Reading the interface of a FliS minibinder

The surface of FliS that this binder covers is mostly helical, with hydrophobic side chains lying between patches of charge and a short loop offering exposed backbone. FliS is a bacterial flagellar secretion chaperone, and the binder is a 71-residue design with four helices.

The target sequence is MKYPKGIKAYKNTAVGTADQKDLILICYDEALKSLQVGKECYLRKEFEEKARQFIRAQDFISELLCSLNMQAGGEIARNLSAIYKFCLQHIVQGDVSGNMRAIDDIIKMLLELRSAWAQLDMRSQVESRPEEVTGEAREFSVGA

The starting binder is NDDDDEVEERRRLHRAVIASIDFSGDSPFEIERKVSKVIKAIEEARKNGEAEELLRKLGFPLDYLFILFLL

Modelled complex:
Amino acid sequence: MKYPKGIKAYKNTAVGTADQKDLILICYDEALKSLQVGKECYLRKEFEEKARQFIRAQDFISELLCSLNMQAGGEIARNLSAIYKFCLQHIVQGDVSGNMRAIDDIIKMLLELRSAWAQLDMRSQVESRPEEVTGEAREFSVGA
Amino acid sequence: NDDDDEVEERRRLHRAVIASIDFSGDSPFEIERKVSKVIKAIEEARKNGEAEELLRKLGFPLDYLFILFLL
């Protein structure tokens, strides 16, 4: 048995905004890892493993894309959708043509996005008065 | 089993979405602008304490079972 019993029920009860950020980061990290390993495989002429790694990266990016709520998510969902579609198209294009610079460009974009997601504070506010004080150096971290 | 059926259904969804992608014509420059806009929106949500609302609006019920399968 590959999965814990009742994974679907576990998902429904454990899913929250904190869990969602963790899953987003996992998808980014695994996509990035697979892109980097795929490039290494290309350079070593291990073309079968290269293809498997690029497909694996596409699977994680596709999950990010398919999970977007285009009805409620507004402009940020539309922009993310366009970004993920661009990544999927250019991974395929870079893989087929052997253009690892295209893969590097996608890696750079995903790293920038990952950094923004990683900084997102999942507890709403660390302090009770962020707008009442100006000009002071204030800590914006959640205190985790 | 039911878990394998759900993973295969999710994989089928991914294949359908990928097959439906047309070439939108977005240039690399336009995509870089969109990346910057998304980063700014995430940072504003962080600064304003709106992280949970942002994620709720984006509708991220990422498929945990499918992600576990891919790992």

Every structure and outcome here comes from computation, with nothing measured at the bench. Each variant adds mutations to the baseline, the best binder so far. Residues belong to the binder unless assigned to FliS or the target.

Ile21→Val with Phe66→Tyr appears to have no effect on predicted binding. The smaller valine, in the loop after helix 1, still reaches FliS Lys85 and Leu88, while either ring at position 66 in helix 4 only grazes target Asp59 and Glu63. The baseline stays.

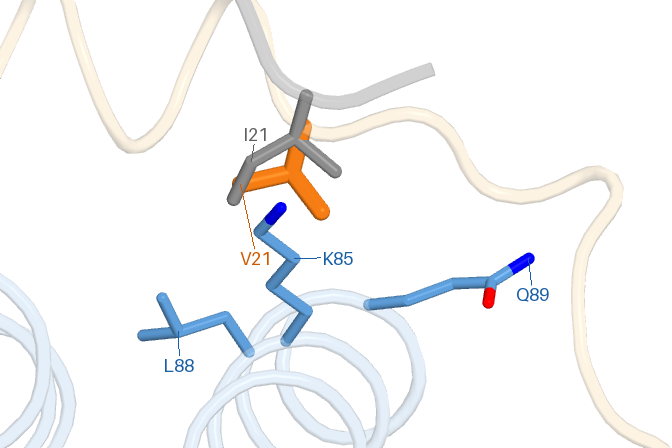
Ile21→Val beside FliS Lys85, Leu88 and Gln89, with the old side chain gray, the new one orange and target residues blue. Only one of the repeated predictions is pictured each time, with dashes for its possible hydrogen bonds; a bond that most other predictions lack is treated as absent in the text.

If the binder takes on Lys57→Arg and Asp63→Met, its modelled engagement will likely be preserved. Position 57 in helix 3 loses a backbone hydrogen bond to FliS Gly73, and loop residue 63 trades its salt bridge with target Lys11 for packing against target Glu63. Neither mutation is kept.

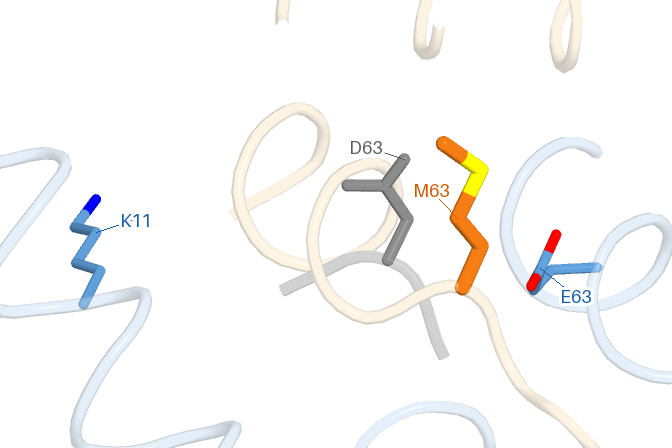
Asp63→Met with FliS Lys11 and Glu63.

Glu6→Asp plus Glu52→Asp seems neutral in the predictions, so the baseline holds. Shortening the acid in helix 1 breaks a salt bridge to FliS Lys8, while the one in helix 3 switches from resting against target Thr17 to hydrogen bonding with it.

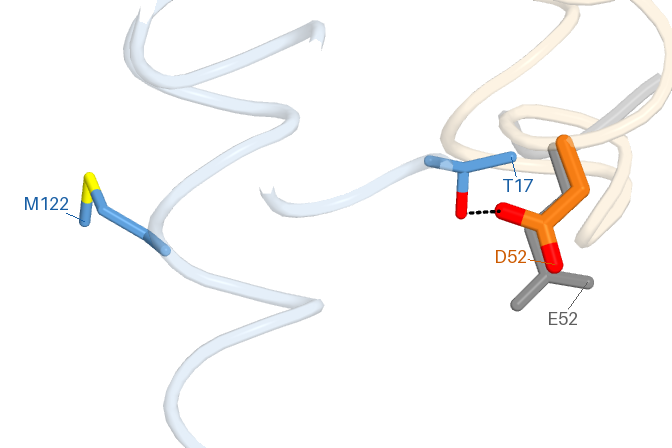
Glu52→Asp near FliS Thr17 and Met122.

For Arg11→Glu with Asp26→Glu, the computed change in binding is negligible, and both are set aside. Reversing the charge in helix 1 removes a salt bridge to FliS Asp59, suggesting that this pairing is dispensable. Loop position 26 remains at the fringe of the interface.

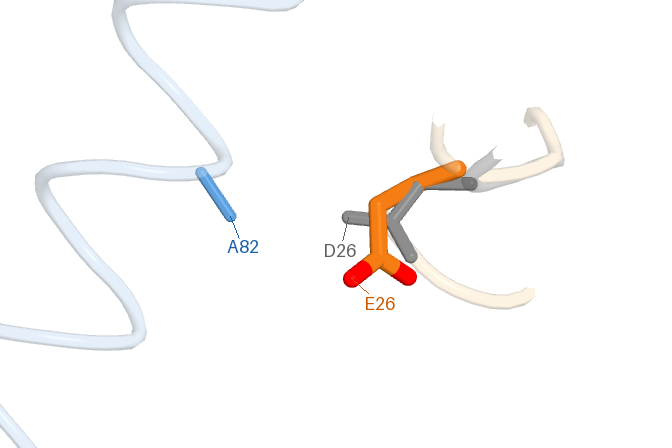
Asp26→Glu next to FliS Ala82.

Asp3→Leu and Arg10→Tyr, both in helix 1, appear to leave predicted binding where it is. Tyrosine replaces the salt bridge to FliS Glu63 with a hydrogen bond, and Leu3 finds no lasting partner. The baseline is unchanged.

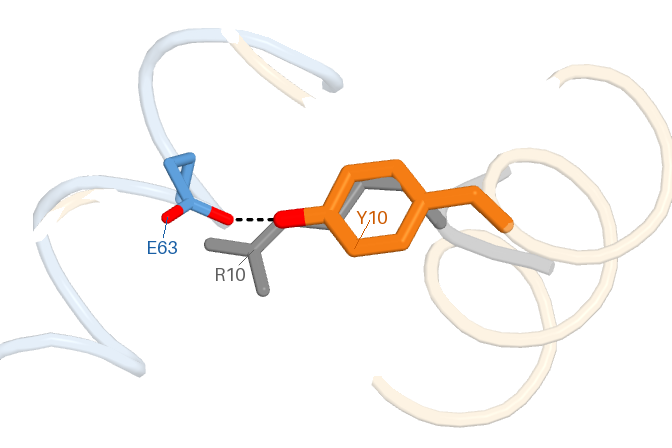
Arg10→Tyr at FliS Glu63, with the old binder overlaid on the new pose.

With Arg11→Ile, Leu13→Ile, Ile31→Leu and Tyr64→Arg, the binder is expected to hold on about as well as before. The bridge to FliS Asp59 goes, position 31 in helix 2 loses target Ala82 and Met109, and position 64 in helix 4 keeps only target Leu23. The contacts don't explain this tolerance, and nothing carries forward.

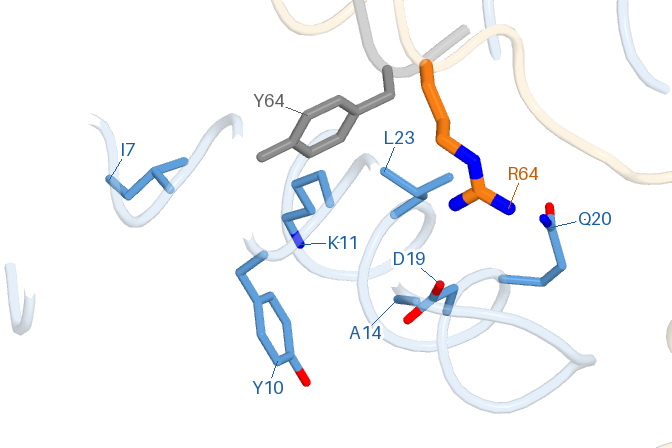
Tyr64→Arg among FliS residues including Tyr10, Lys11 and Leu23.

The set Asp3→Thr, Ile18→Val, Phe66→Tyr and Leu68→Tyr looks neutral in the model and is not adopted. All of these positions start with only glancing contact, which may be why. Tyr66 settles against FliS Glu63, while Thr3 and Tyr68 have no consistent partner.

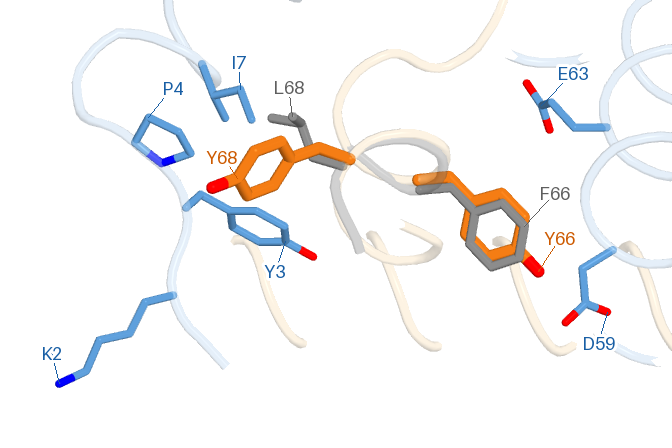
Leu68→Tyr and Phe66→Tyr with FliS residues including Tyr3, Ile7, Asp59 and Glu63.

For Pro28→Met, Phe60→Gln, Tyr64→Phe and Leu70→Val, the prediction is no real change. Methionine in helix 2 extends beyond FliS Phe86 to Asp105 and Met109, but position 70 in helix 4 lets go of target Arg56 and Asp59. Gains and losses may cancel, and the baseline stands.

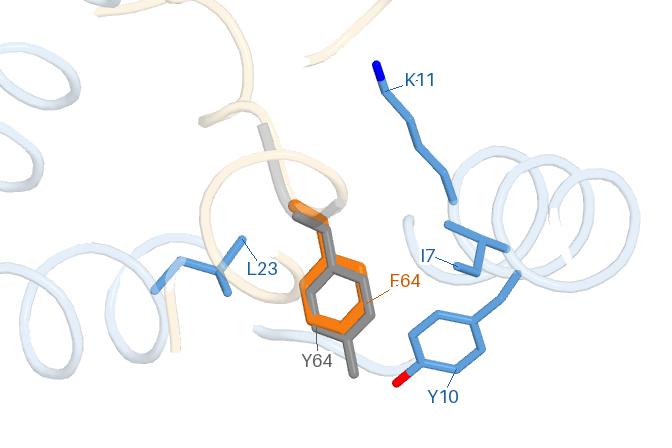
Tyr64→Phe beside FliS Ile7, Tyr10, Lys11 and Leu23.

Ile31→Met, Lys34→Glu, Ala41→Leu and Leu55→Ala together appear to impair predicted binding. Leu55 in helix 3 lies against FliS Thr17, Trp117, Leu120 and Met122, and alanine holds none of them. In helix 2, positions 31 and 34 both lose target Ala82. Thinner hydrophobic packing is a plausible cause, though no single mutation can be blamed. The variant is dropped.

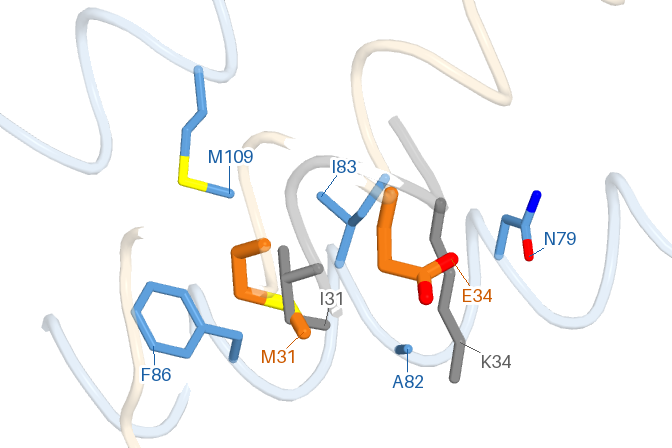
Ile31→Met and Lys34→Glu facing FliS Asn79, Ala82, Ile83, Phe86 and Met109.

If the binder adopts Arg10→Val, Arg46→Gln, Leu62→Ala and Leu68→Phe, its computed engagement will likely hold steady. Trimming loop residue 62 gives up packing with FliS Leu23, Ile24 and Leu64, but neighbouring Pro61 moves onto the first two, perhaps compensating. Gln46 in helix 2 adds hydrogen bonds to the target backbone. The baseline remains.

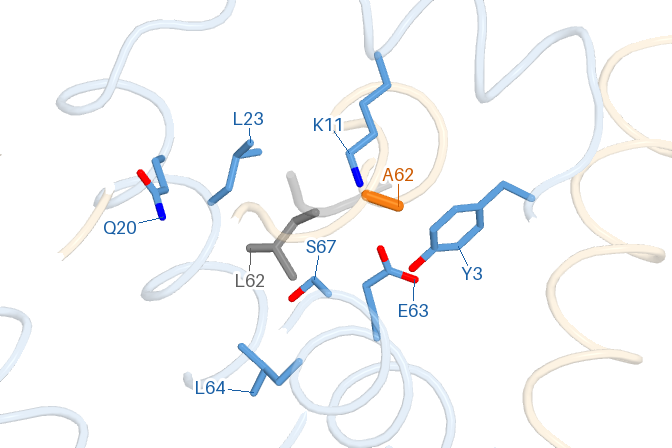
Leu62→Ala among FliS residues including Tyr3, Leu23, Glu63 and Leu64.

Phe23→Asp, Leu54→Phe, Leu68→His and Leu71→Val seem neutral for predicted binding and are left behind. Loop residue 23 largely withdraws from FliS Gln89, the new ring in helix 3 swaps target Ile76 for Trp117, and the terminal valine picks up the target's Phe60.

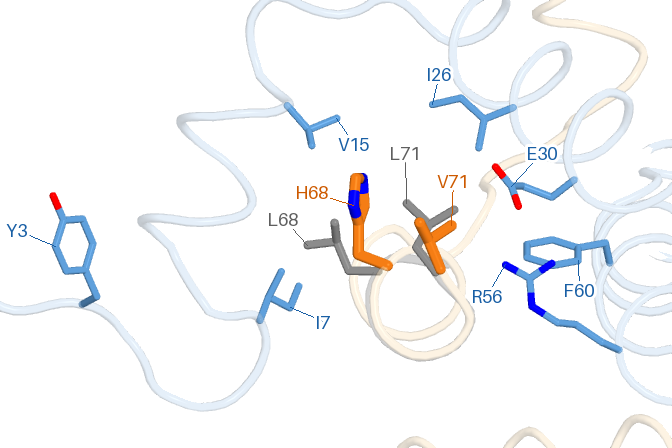
Leu71→Val and Leu68→His with FliS residues including Ile7, Glu30 and Phe60.

For Pro28→Leu, Leu54→Phe, Lys57→Arg and Phe69→Ser, the computed change in binding is an increase. Leu28 keeps FliS Phe86 and adds Asp105 and Met109. Phe54 spans target Ile76 and Trp117, Arg57 leans on target Ala72 while retaining its backbone bond, and position 69 stays off the interface. Broader packing may be responsible, but Phe54 and Arg57 each also occur in neutral variants, so the credit belongs to the set. All four enter the baseline.

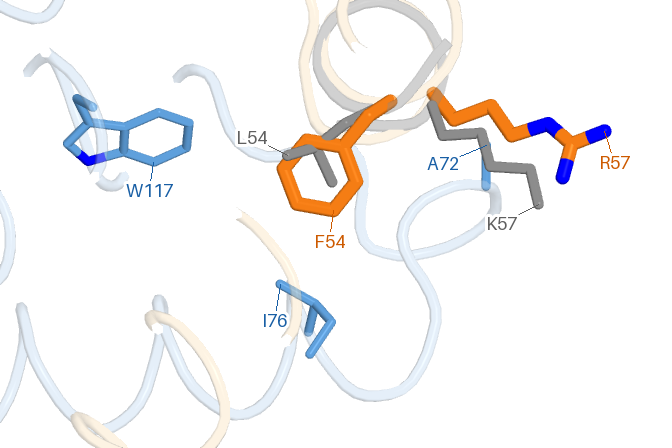
Lys57→Arg and Leu54→Phe with FliS Ala72, Ile76 and Trp117.

Phe54→Ile with Ile67→Trp appears to weaken modelled binding against this new baseline. Position 54 loses FliS Trp117, while the bulky tryptophan in helix 4 exchanges target Cys27 and Glu63 for target Ile26 and Phe60. Either lost aromatic packing or an awkward fit could be the cost, and neither mutation stays.

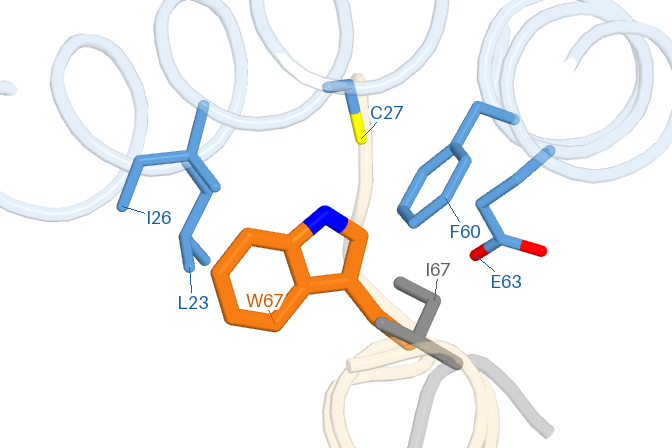
Ile67→Trp among FliS Leu23, Ile26, Cys27, Phe60 and Glu63.

Given Glu52→Val and Leu62→Val, the binder is expected to keep its grip. Val52 still meets FliS Thr17. Val62 loses target Ile24 and Leu64, but the binder's Phe60 takes up both, again suggesting that loop neighbours can cover for each other. The baseline does not move.

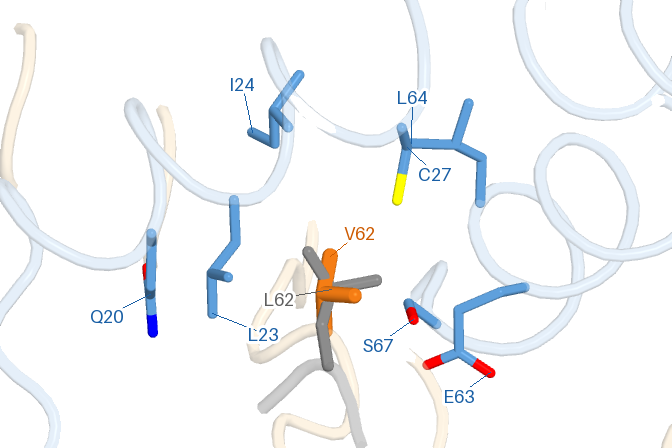
Leu62→Val with FliS residues including Leu23, Ile24, Cys27 and Leu64.

Lys37→Glu plus Leu55→Asn looks neutral in the predictions and is not retained. Position 37 in helix 2 is peripheral with either charge here. Asn55 touches FliS Lys21 instead of Trp117 and Leu120, which cautions against blaming the earlier setback with Leu55→Ala on that lost leucine alone.

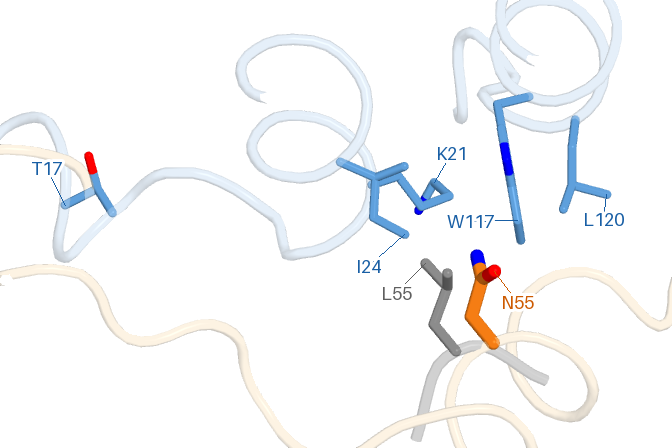
Leu55→Asn near FliS Thr17, Lys21, Ile24, Trp117 and Leu120.

For Pro61→Asn with Phe66→Tyr, predicted binding goes up, and both join the baseline. Loop residue 61 leaves FliS Val15 and forms a main-chain hydrogen bond with target Ser67, while Gly59 bonds to target Gln20 and the binder's Phe60 gains target Ile24 and Leu64. Replacing proline frees the backbone and supplies an amide hydrogen, which may help the loop settle. Tyr66 keeps the existing contact with target Glu63, so Asn61 is the likelier contributor, although it is not tested alone.

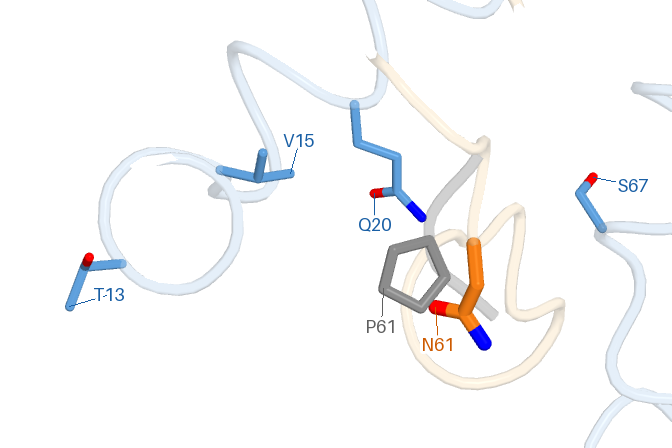
Pro61→Asn beside FliS Thr13, Val15, Gln20 and Ser67.

Arg10→Lys and Ile18→Thr appear to reduce predicted binding and are discarded. Lysine preserves the salt bridge to FliS Glu63, and position 18 stays marginal, so the direct contacts explain little. Leu13 and Val17 lose target Cys66 and Leu65 respectively, hinting that helix 1 sits less snugly.

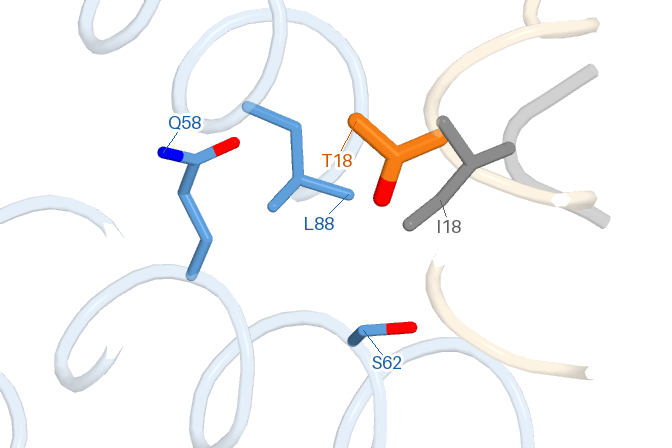
Ile18→Thr near FliS Gln58, Ser62 and Leu88.

If the binder takes on Arg10→Tyr, Ile21→Glu, Ile31→Phe and Ala41→Leu, its modelled engagement will likely suffer. The salt bridge to FliS Glu63 disappears, and charged Glu21 abandons target Lys85 and Leu88. Phe31 trades target Ala82 for Cys87, and Leu41 stays on target Ile76. Tyr10 is tolerated in an earlier variant, so the other mutations or their combination may matter more. None is kept.

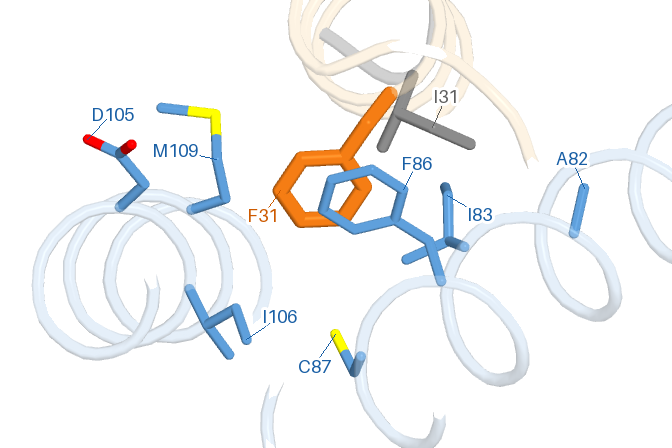
Ile31→Phe among FliS residues including Ile83, Phe86, Cys87 and Met109.

The best design overall carries Pro28→Leu, Leu54→Phe, Lys57→Arg, Pro61→Asn, Phe66→Tyr and Phe69→Ser. It is predicted to be far better than the start, with a confidently modelled interface.

Its sequence is NDDDDEVEERRRLHRAVIASIDFSGDSLFEIERKVSKVIKAIEEARKNGEAEEFLRRLGFNLDYLYILSLL

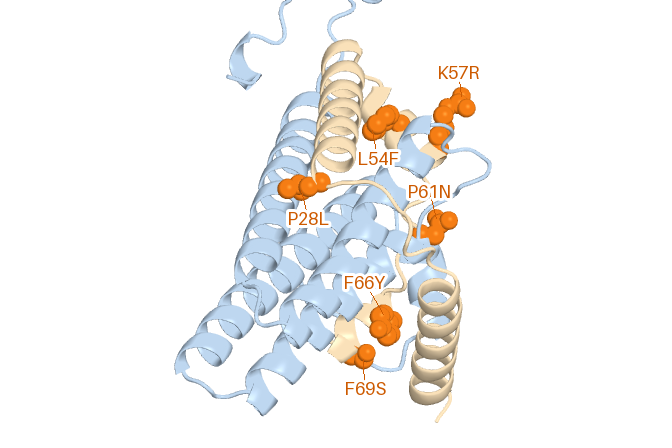
The final complex, with FliS pale blue, the binder pale orange and side chains that differ from the start as orange spheres.

The predictions favor a broad hydrophobic face on helices 2 and 3. Aliphatic Leu28, Ile31 and Val35 cover the patch around FliS Ile83, Phe86 and Met109. Val38, Ile42, Leu58 and an aromatic ring at 54 cover target Ile76, Leu80 and Trp117. They also favor a loop whose backbone can bond to target Gln20 and Ser67, with Asn61 flanked by nonpolar side chains that reach target Ile24 and Leu64. Arg10 and His14 supply polar partners for target Glu63, while Leu13 and Val17 rest on target Cys66.

The salt bridges from binder positions 6, 11 and 63 look expendable. The changes to be wary of are extra bulk at 31, 41 or 67, polar or charged replacements for Ile18 and Ile21, and removal of the ring at 54. Each accompanies weaker predicted binding, though always alongside other mutations.